# A minibinder against Listeria chorismate mutase

The target is chorismate mutase from Listeria.

Target sequence: METIKEYRKLINEIDFKLIRNIKARNLIVQSIGKIKSDKKINIMQEDRISELMNERKEIARKMQIDQEFIEDIFKLIVSQSCRLEEDIFKAEVNNK

Starting binder sequence: SIEEQIADVKLAIAYLEELLQGPEEPKKQFSMYLGGDFPDEYIQAVIDSLQEKLEALEEELAQ

Predicted starting complex, target first:
């Protein structure tokens, strides 16, 4: 029988791990952006985004998490990833 | 802080090293971000890029 304070502390710990994972993901995306800039690969790949979303929705289905909710979360995350890659492309062009 | 940035980069590297040594299906999913064709080579390239960032941060911390 845990108190509400102990439950809140657990939720805070989980939320911190979520944010830290998002940060690690962003660092990887930025490194990917640099590689894409060096190889002149396009940032926006619409068919790749669709495949990514379908795979995340399938993971959510298997874990019994609302698929539309997971899709909405990853739309936000992917939108940020695209901006991070665009920022890398701008920086590489300016530095030549 | 620089220490927090170091910890973040180390976490990202740790994820990629685990991916590189792991089974093929997660590697295929990762390669979709890079255009699909060379998962081990691209995973290692991302690791190398992050290692350079880590070394720069560690040098900055030592100053």
């Amino acid at each position: 029988m845990e108190t509400i304070k102990e439950y809140r502390k657990l939720i805070n710990e989980i939320d911190f791990k979520l944010i830290r994972n998002i940060k690690a993901r962003n660092l990887i995306v930025q490194s990917i952006g640099k590689i894409k800039s060096d190889k002149k690969i396009n940032i926006m790949q619409e068919d790749r985004i669709s495949e990514l979303m379908n795979e995340r929705k399938e993971i959510a289905r298997k874990m019994q998490i609302d698929q539309e909710f997971i899709e909405d979360i990853f739309k936000l995350i992917v939108s940020q990833s695209c901006r991070l890659e665009e920022d890398i492309f701008k920086a590489e062009v300016n530095n030549k | 802080s620089i220490e927090e940035q170091i910890a973040d980069v180390k976490l990202a590297i740790a994820y990629l090293e685990e991916l590189l040594q792991g089974p093929e299906e997660p590697k295929k999913q990762f390669s979709m971000y890079l255009g699909g064709d060379f998962p081990d080579e691209y995973i290692q390239a991302v690791i190398d890029s992050l290692q350079e960032k880590l070394e720069a941060l560690e040098e900055e911390l030592a100053q």

All structures and changes in binding described here are computed predictions, and none has been measured.

## The binder's third helix

Round 1 models V46F, which appears to impair binding severely. In the parent sequence, Val46 on the binder's third helix rests against the target's Ile35. With phenylalanine there, the complex has no reliable predicted arrangement. Both side chains are hydrophobic, so the likely difficulty is fitting a broad ring into a space suited to valine.

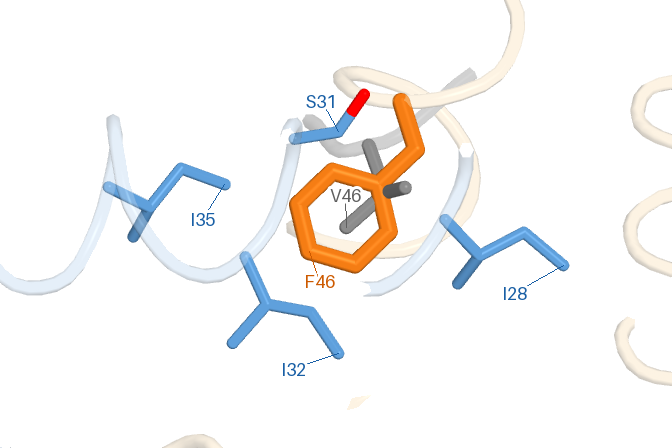
V46F is shown with target residues Ile28, Ser31, Ile32 and Ile35, the old side chain in gray, the new one in orange and the target's residues in blue. Dashes in these pictures mark polar contacts in a single prediction; only those that persist from model to model count as bonds in the text.

When L50W is put into the binder in round 2, predicted affinity falls steeply. Leu50, one turn along the same helix, lies against the target's Leu27 and Ser31. The tryptophan variant cannot be placed on the target with confidence. Its rigid double ring may need more room than this stretch of the target's helix offers.

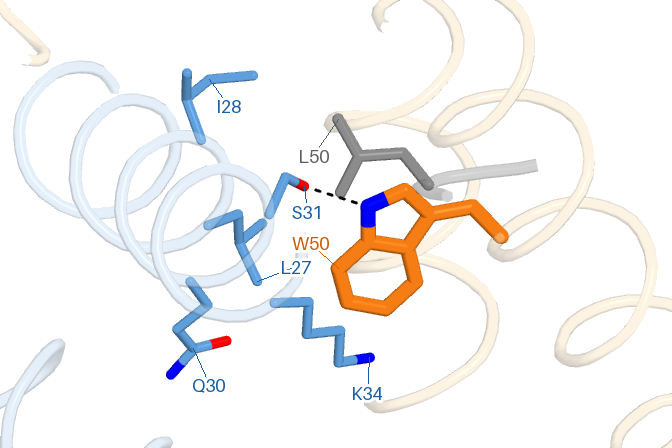
L50W is shown with target residues Leu27, Ile28, Gln30, Ser31 and Lys34.

## The second and first helices

Round 3 builds Y33Q from the parent sequence, and the variant is predicted to be the stronger binder. Tyr33, on the binder's second helix, hydrogen-bonds to the target's Arg25 and packs against Leu52. Glutamine gives up both interactions and only grazes the target's Ile32, Lys36, Ile41 and Met44.

Other binder residues adjust: Tyr15 gains packing against the target's Asn21, Leu34 moves from Ile32 to Ile35, and Met32 loses contact with Glu51. The glutamine's own contacts do not explain the gain, though removing the ring may let the binder settle more comfortably. Y33Q is carried forward in the parent sequence.

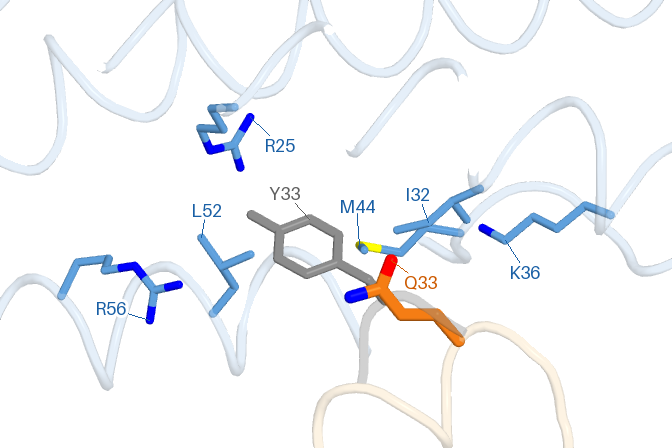
Y33Q is shown with target residues Arg25, Ile32, Lys36, Met44, Leu52 and Arg56.

For A12Y, in round 4, the prediction is binding greatly weakened relative to the parent sequence. Ala12, on the binder's first helix, tucks its methyl group among the target's Ala24, Leu27 and Ile28. No dependable complex emerges with tyrosine. An alanine in such company suggests that the helices approach closely, leaving little space for a larger group.

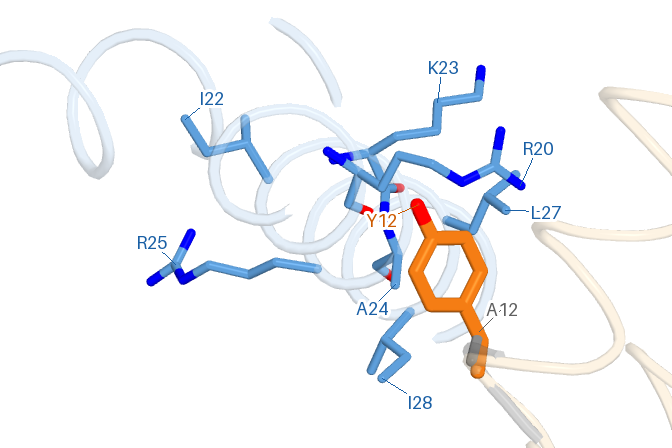
A12Y is shown laid onto the parent's pose, with target residues including Lys23, Ala24, Leu27 and Ile28.

If L11E is made, as in round 5, predicted binding goes down sharply. The binder's Leu11 packs against the target's Arg20 and Ala24, whereas the glutamate variant has no well-defined position on the target. An acid near arginine might seem attractive, but an arginine also has a hydrocarbon stem. This site probably calls for nonpolar cover over that stem and the neighboring alanine.

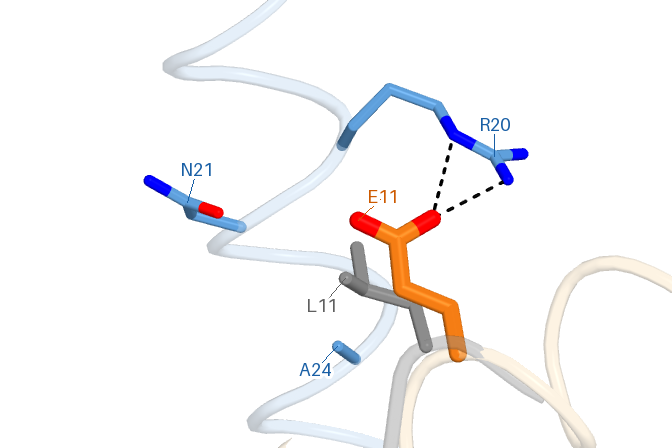
L11E is shown with target residues Arg20, Asn21 and Ala24.

## Position 50 and the loop at position 35

The substitution modeled in round 6 is L50I, and it appears to impair binding. Isoleucine keeps the contact with the target's Ser31 but lies against Ile28 in place of Leu27. The binder's Leu34 also loses its packing on the target's Ile35. Leucine and isoleucine are the same size, so the cost probably comes from shape, since isoleucine branches closer to the backbone.

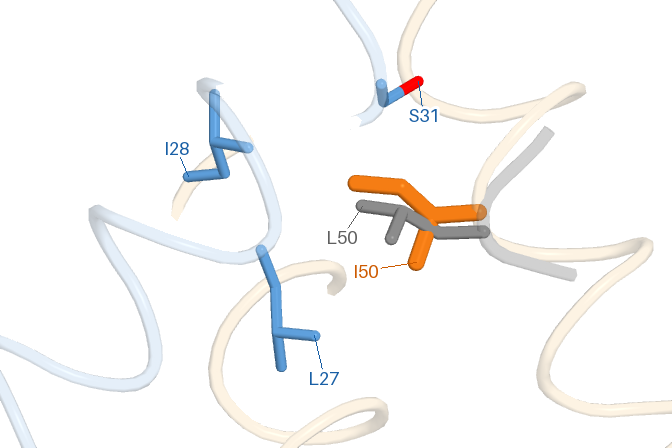
L50I is shown with target residues Leu27, Ile28 and Ser31.

When G35D is introduced in round 7, predicted affinity holds about level. In the parent sequence, this glycine in a binder loop has no lasting contact with the target. Aspartate forms a salt bridge with the target's Arg48, and the backbone of the binder's Ala7 gains a hydrogen bond to Arg20. These bring no clear benefit, perhaps because pairing the charges only repays the cost of displacing water and restricting the loop. Gly35 stays.

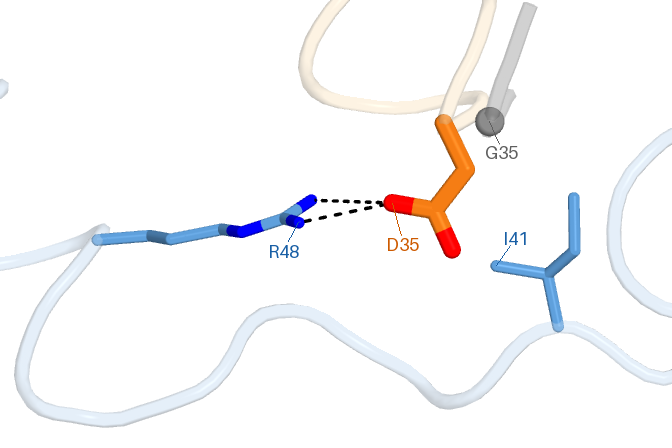
G35D is shown with target residues Ile41 and Arg48.

Round 8 derives L50F from the parent sequence, and it is predicted to be a much weaker binder. The fit of Leu50 against the target's Leu27 and Ser31 gives way to a complex whose arrangement is uncertain. Phenylalanine is smaller than tryptophan, yet it fares similarly, which suggests that a flat ring suits this site poorly.

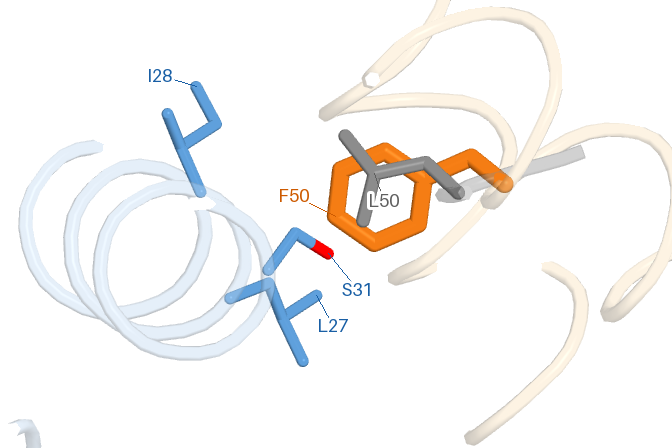
L50F is shown with target residues Leu27, Ile28 and Ser31.

The computed verdict on L50G, in round 9, is binding far weaker than that of the parent sequence. Glycine removes the side chain that meets the target's Leu27 and Ser31, and no trustworthy placement is found. It probably leaves a gap and may also loosen the binder's helix. Taken together, the substitutions at position 50 point to a need for both the volume and the shape of leucine.

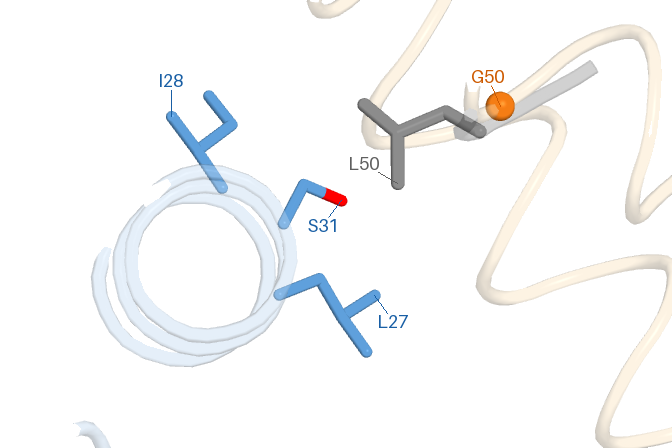
L50G is shown with target residues Leu27, Ile28 and Ser31.

## Along the first and third helices

If E4S is made, in round 10, predicted binding stays about where it is. Glu4, near the start of the binder's first helix, only brushes the target's Arg20, and serine makes no persistent contact. Elsewhere, the binder's Leu34 regains packing against the target's Ile32. The glutamate seems too peripheral to matter much, and the parent sequence is retained.

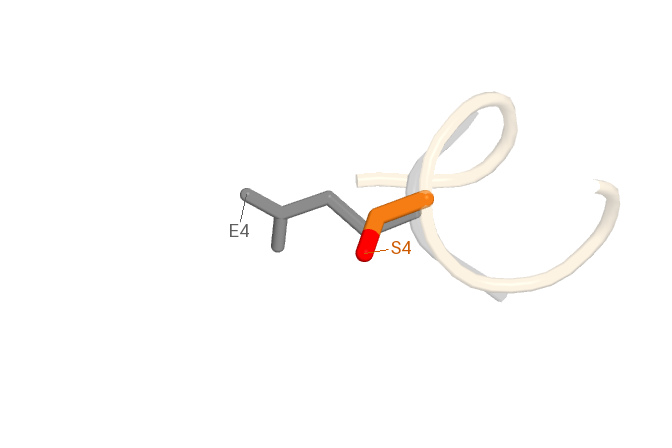
E4S is shown with no target residue near enough to be drawn.

Round 11 models S49D, which appears to enhance binding. Ser49, on the binder's third helix, hydrogen-bonds to the target's Ser31. Aspartate preserves that bond, packs against the same serine and adds a salt bridge with the target's Lys34, although the binder's Phe30 loses contact with Ile28.

The likely advantage is that a short acidic side chain can serve the existing polar partner while reaching a positive charge one turn along the target's helix. S49D joins Y33Q in the parent sequence.

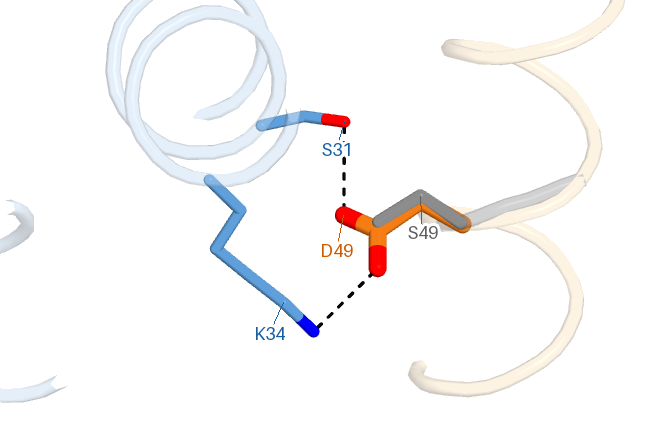
S49D is shown with target residues Ser31 and Lys34.

With L11F in the binder, in round 12, predicted affinity falls. Phenylalanine packs against the target's Arg20 and Ala24 just as leucine does, but its neighbors change. The binder's Tyr15 loses its hydrogen bond to the target's Asn21 and its packing on Ala24, and Ala12 parts from Ile28.

The binder's Tyr15 and Phe30 now meet Ile28, and the Gln33 backbone hydrogen-bonds to the target's Lys36, evidently without making up the loss. The ring may be nudging the first helix out of place. Alongside L11E, this suggests that position 11 needs to be both nonpolar and moderate in size.

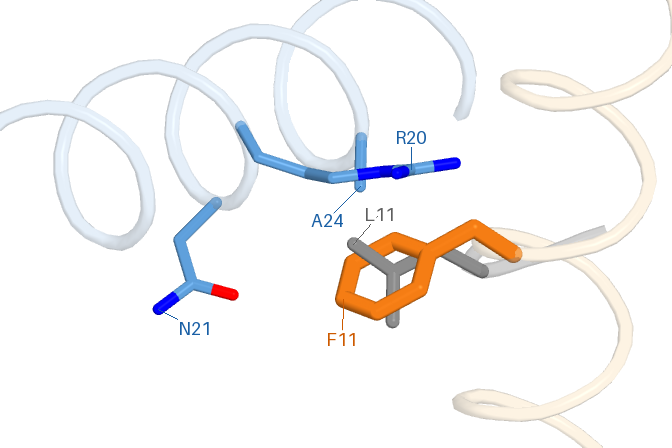
L11F is shown with target residues Arg20, Asn21 and Ala24.

Round 13 builds E4S again, now in the parent sequence carrying Asp49, and the variant is predicted to be neither clearly stronger nor weaker. Neither glutamate nor serine keeps a steady contact with the target here. The agreement with round 10 supports the view that binder position 4 contributes little, and Glu4 remains.

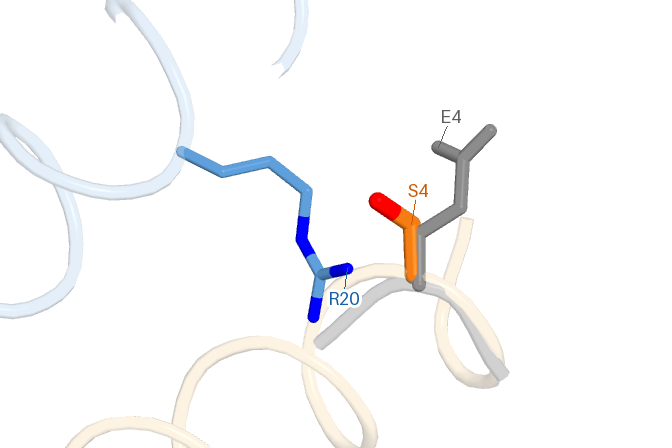
E4S is shown with target residue Arg20.

For A12D, in round 14, the prediction is a large loss of binding. Aspartate replaces the binder's methyl group beside the target's Ala24, Leu27 and Ile28, and the resulting complex cannot be modeled with confidence. A charge would be costly to bury among these nonpolar residues. Since tyrosine also fares badly, the site appears to favor a side chain that is small as well as nonpolar.

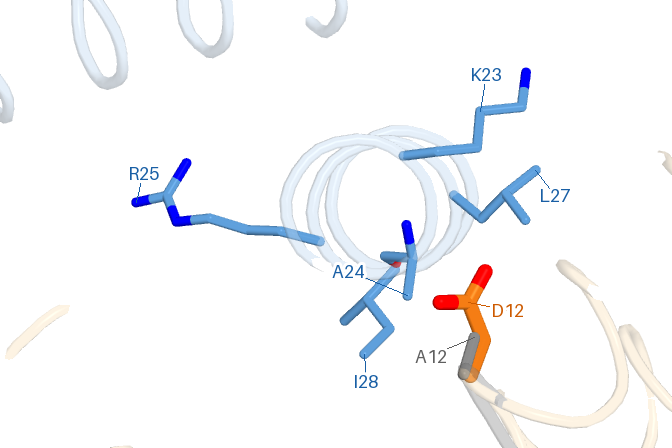
A12D is shown laid onto the parent's pose, with target residues Lys23, Ala24, Arg25, Leu27 and Ile28.

## Side chains facing the target from Leu27 to Lys39

If L34I is made, in round 15, predicted binding is essentially unchanged. Leu34, on the binder's second helix, lies against the target's Ile35 and Lys36 in the current parent sequence. Isoleucine rests on the target's Ile32 instead. The exchange that is costly at position 50 is tolerated here, possibly because this surface offers alternative hydrophobic partners. Leu34 is kept.

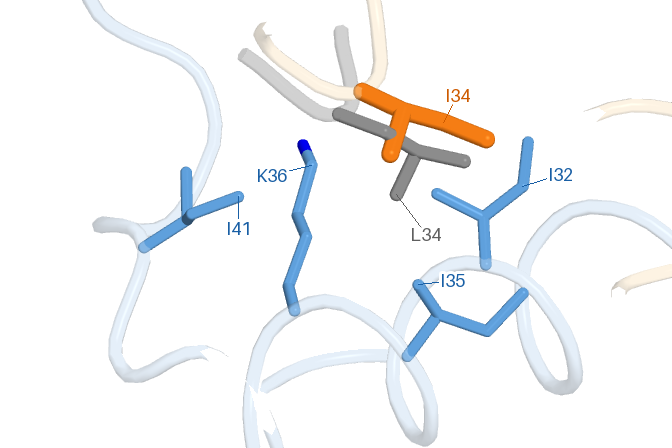
L34I is shown with target residues Ile32, Ile35, Lys36 and Ile41.

In round 16 the modeled substitution is Y42D, and it appears to strengthen binding. By this stage Tyr42, on the binder's third helix, makes only glancing contact with the target's Lys39. Aspartate forms a salt bridge with that lysine, and the binder's Phe30 recovers its packing on the target's Ile28. A ring doing little at the interface is thus exchanged for a complementary charge, which plausibly accounts for the gain. Y42D enters the parent sequence.

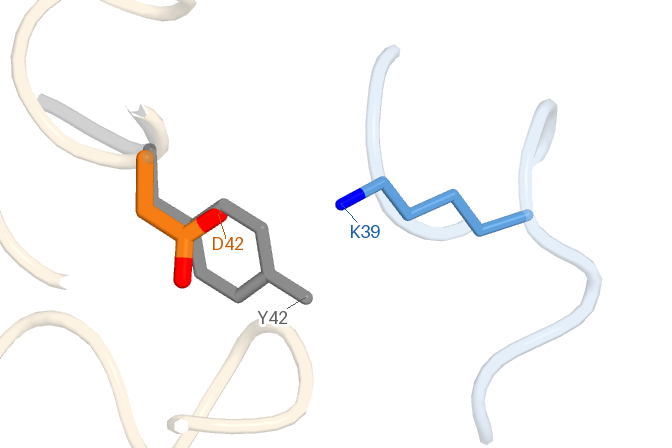
Y42D is shown with target residue Lys39.

When V9F is put into the binder in round 17, predicted affinity remains about the same. Val9, on the first helix, scarcely reaches the target's Leu27, while phenylalanine packs against it. The binder's Ala12 also gains contact with Leu27, and the Ala7 backbone hydrogen-bonds to the target's Arg20.

In exchange, the binder's Lys53 loses Leu27, and Asp49 loses both its packing on the target's Ser31 and its salt bridge with Lys34. Gains on the first helix seem to be offset by losses on the third, so Val9 stays.

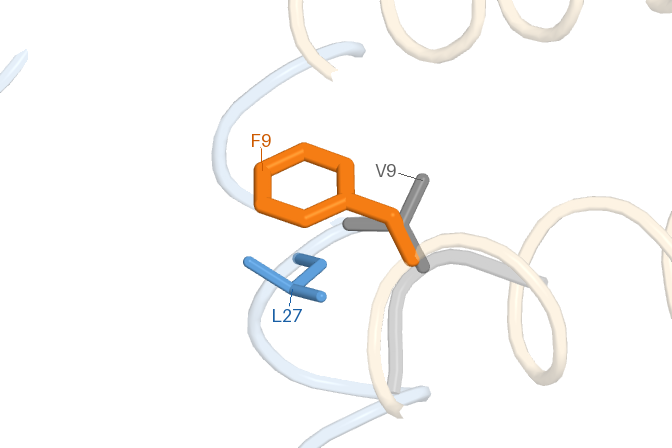
V9F is shown with target residue Leu27.

## The interface as a whole

The best design is Y33Q/Y42D/S49D. It is predicted to bind far more strongly than the starting binder, with a confidently modeled interface.

Final binder sequence: SIEEQIADVKLAIAYLEELLQGPEEPKKQFSMQLGGDFPDEDIQAVIDDLQEKLEALEEELAQ

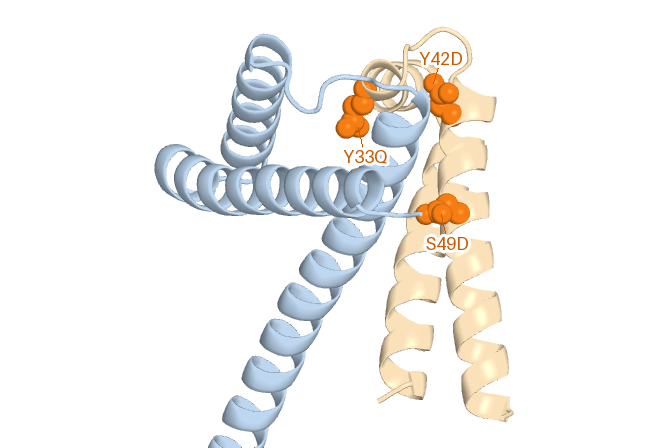
The whole final complex is shown with the target in pale blue, the binder in pale orange and the side chains that differ from the start as orange spheres.

The predictions favor a closely fitted, mostly nonpolar center along the target's helix from Ala24 to Ile35. Binder position 12 suits a small alanine against Ala24 and Ile28, position 11 a leucine against Ala24, position 46 a compact valine against Ile35, and position 50 a leucine against Leu27 and Ser31. Position 34 accepts leucine or isoleucine. The binder's Leu16, Phe30 and Lys53 add packing in the model, though their alternatives are untested.

Around this center, the predictions favor short acidic side chains facing the target's lysines: Asp49 toward Ser31 and Lys34, and Asp42 toward Lys39. Glutamine is preferred to tyrosine at binder position 33, despite its sparse contacts. The binder's Asp8 pairs with the target's Arg20 and Tyr15 hydrogen-bonds to Asn21, although neither is varied.

The changes to avoid, by these predictions, are aromatic rings at binder positions 11, 12, 46 and 50, acids at 11 and 12, and glycine or isoleucine at 50. An added contact is not enough by itself, as the salt bridge from position 35 and the ring at position 9 show. The modeled target rewards complementary charge at particular sites, with the close fit of the center left intact.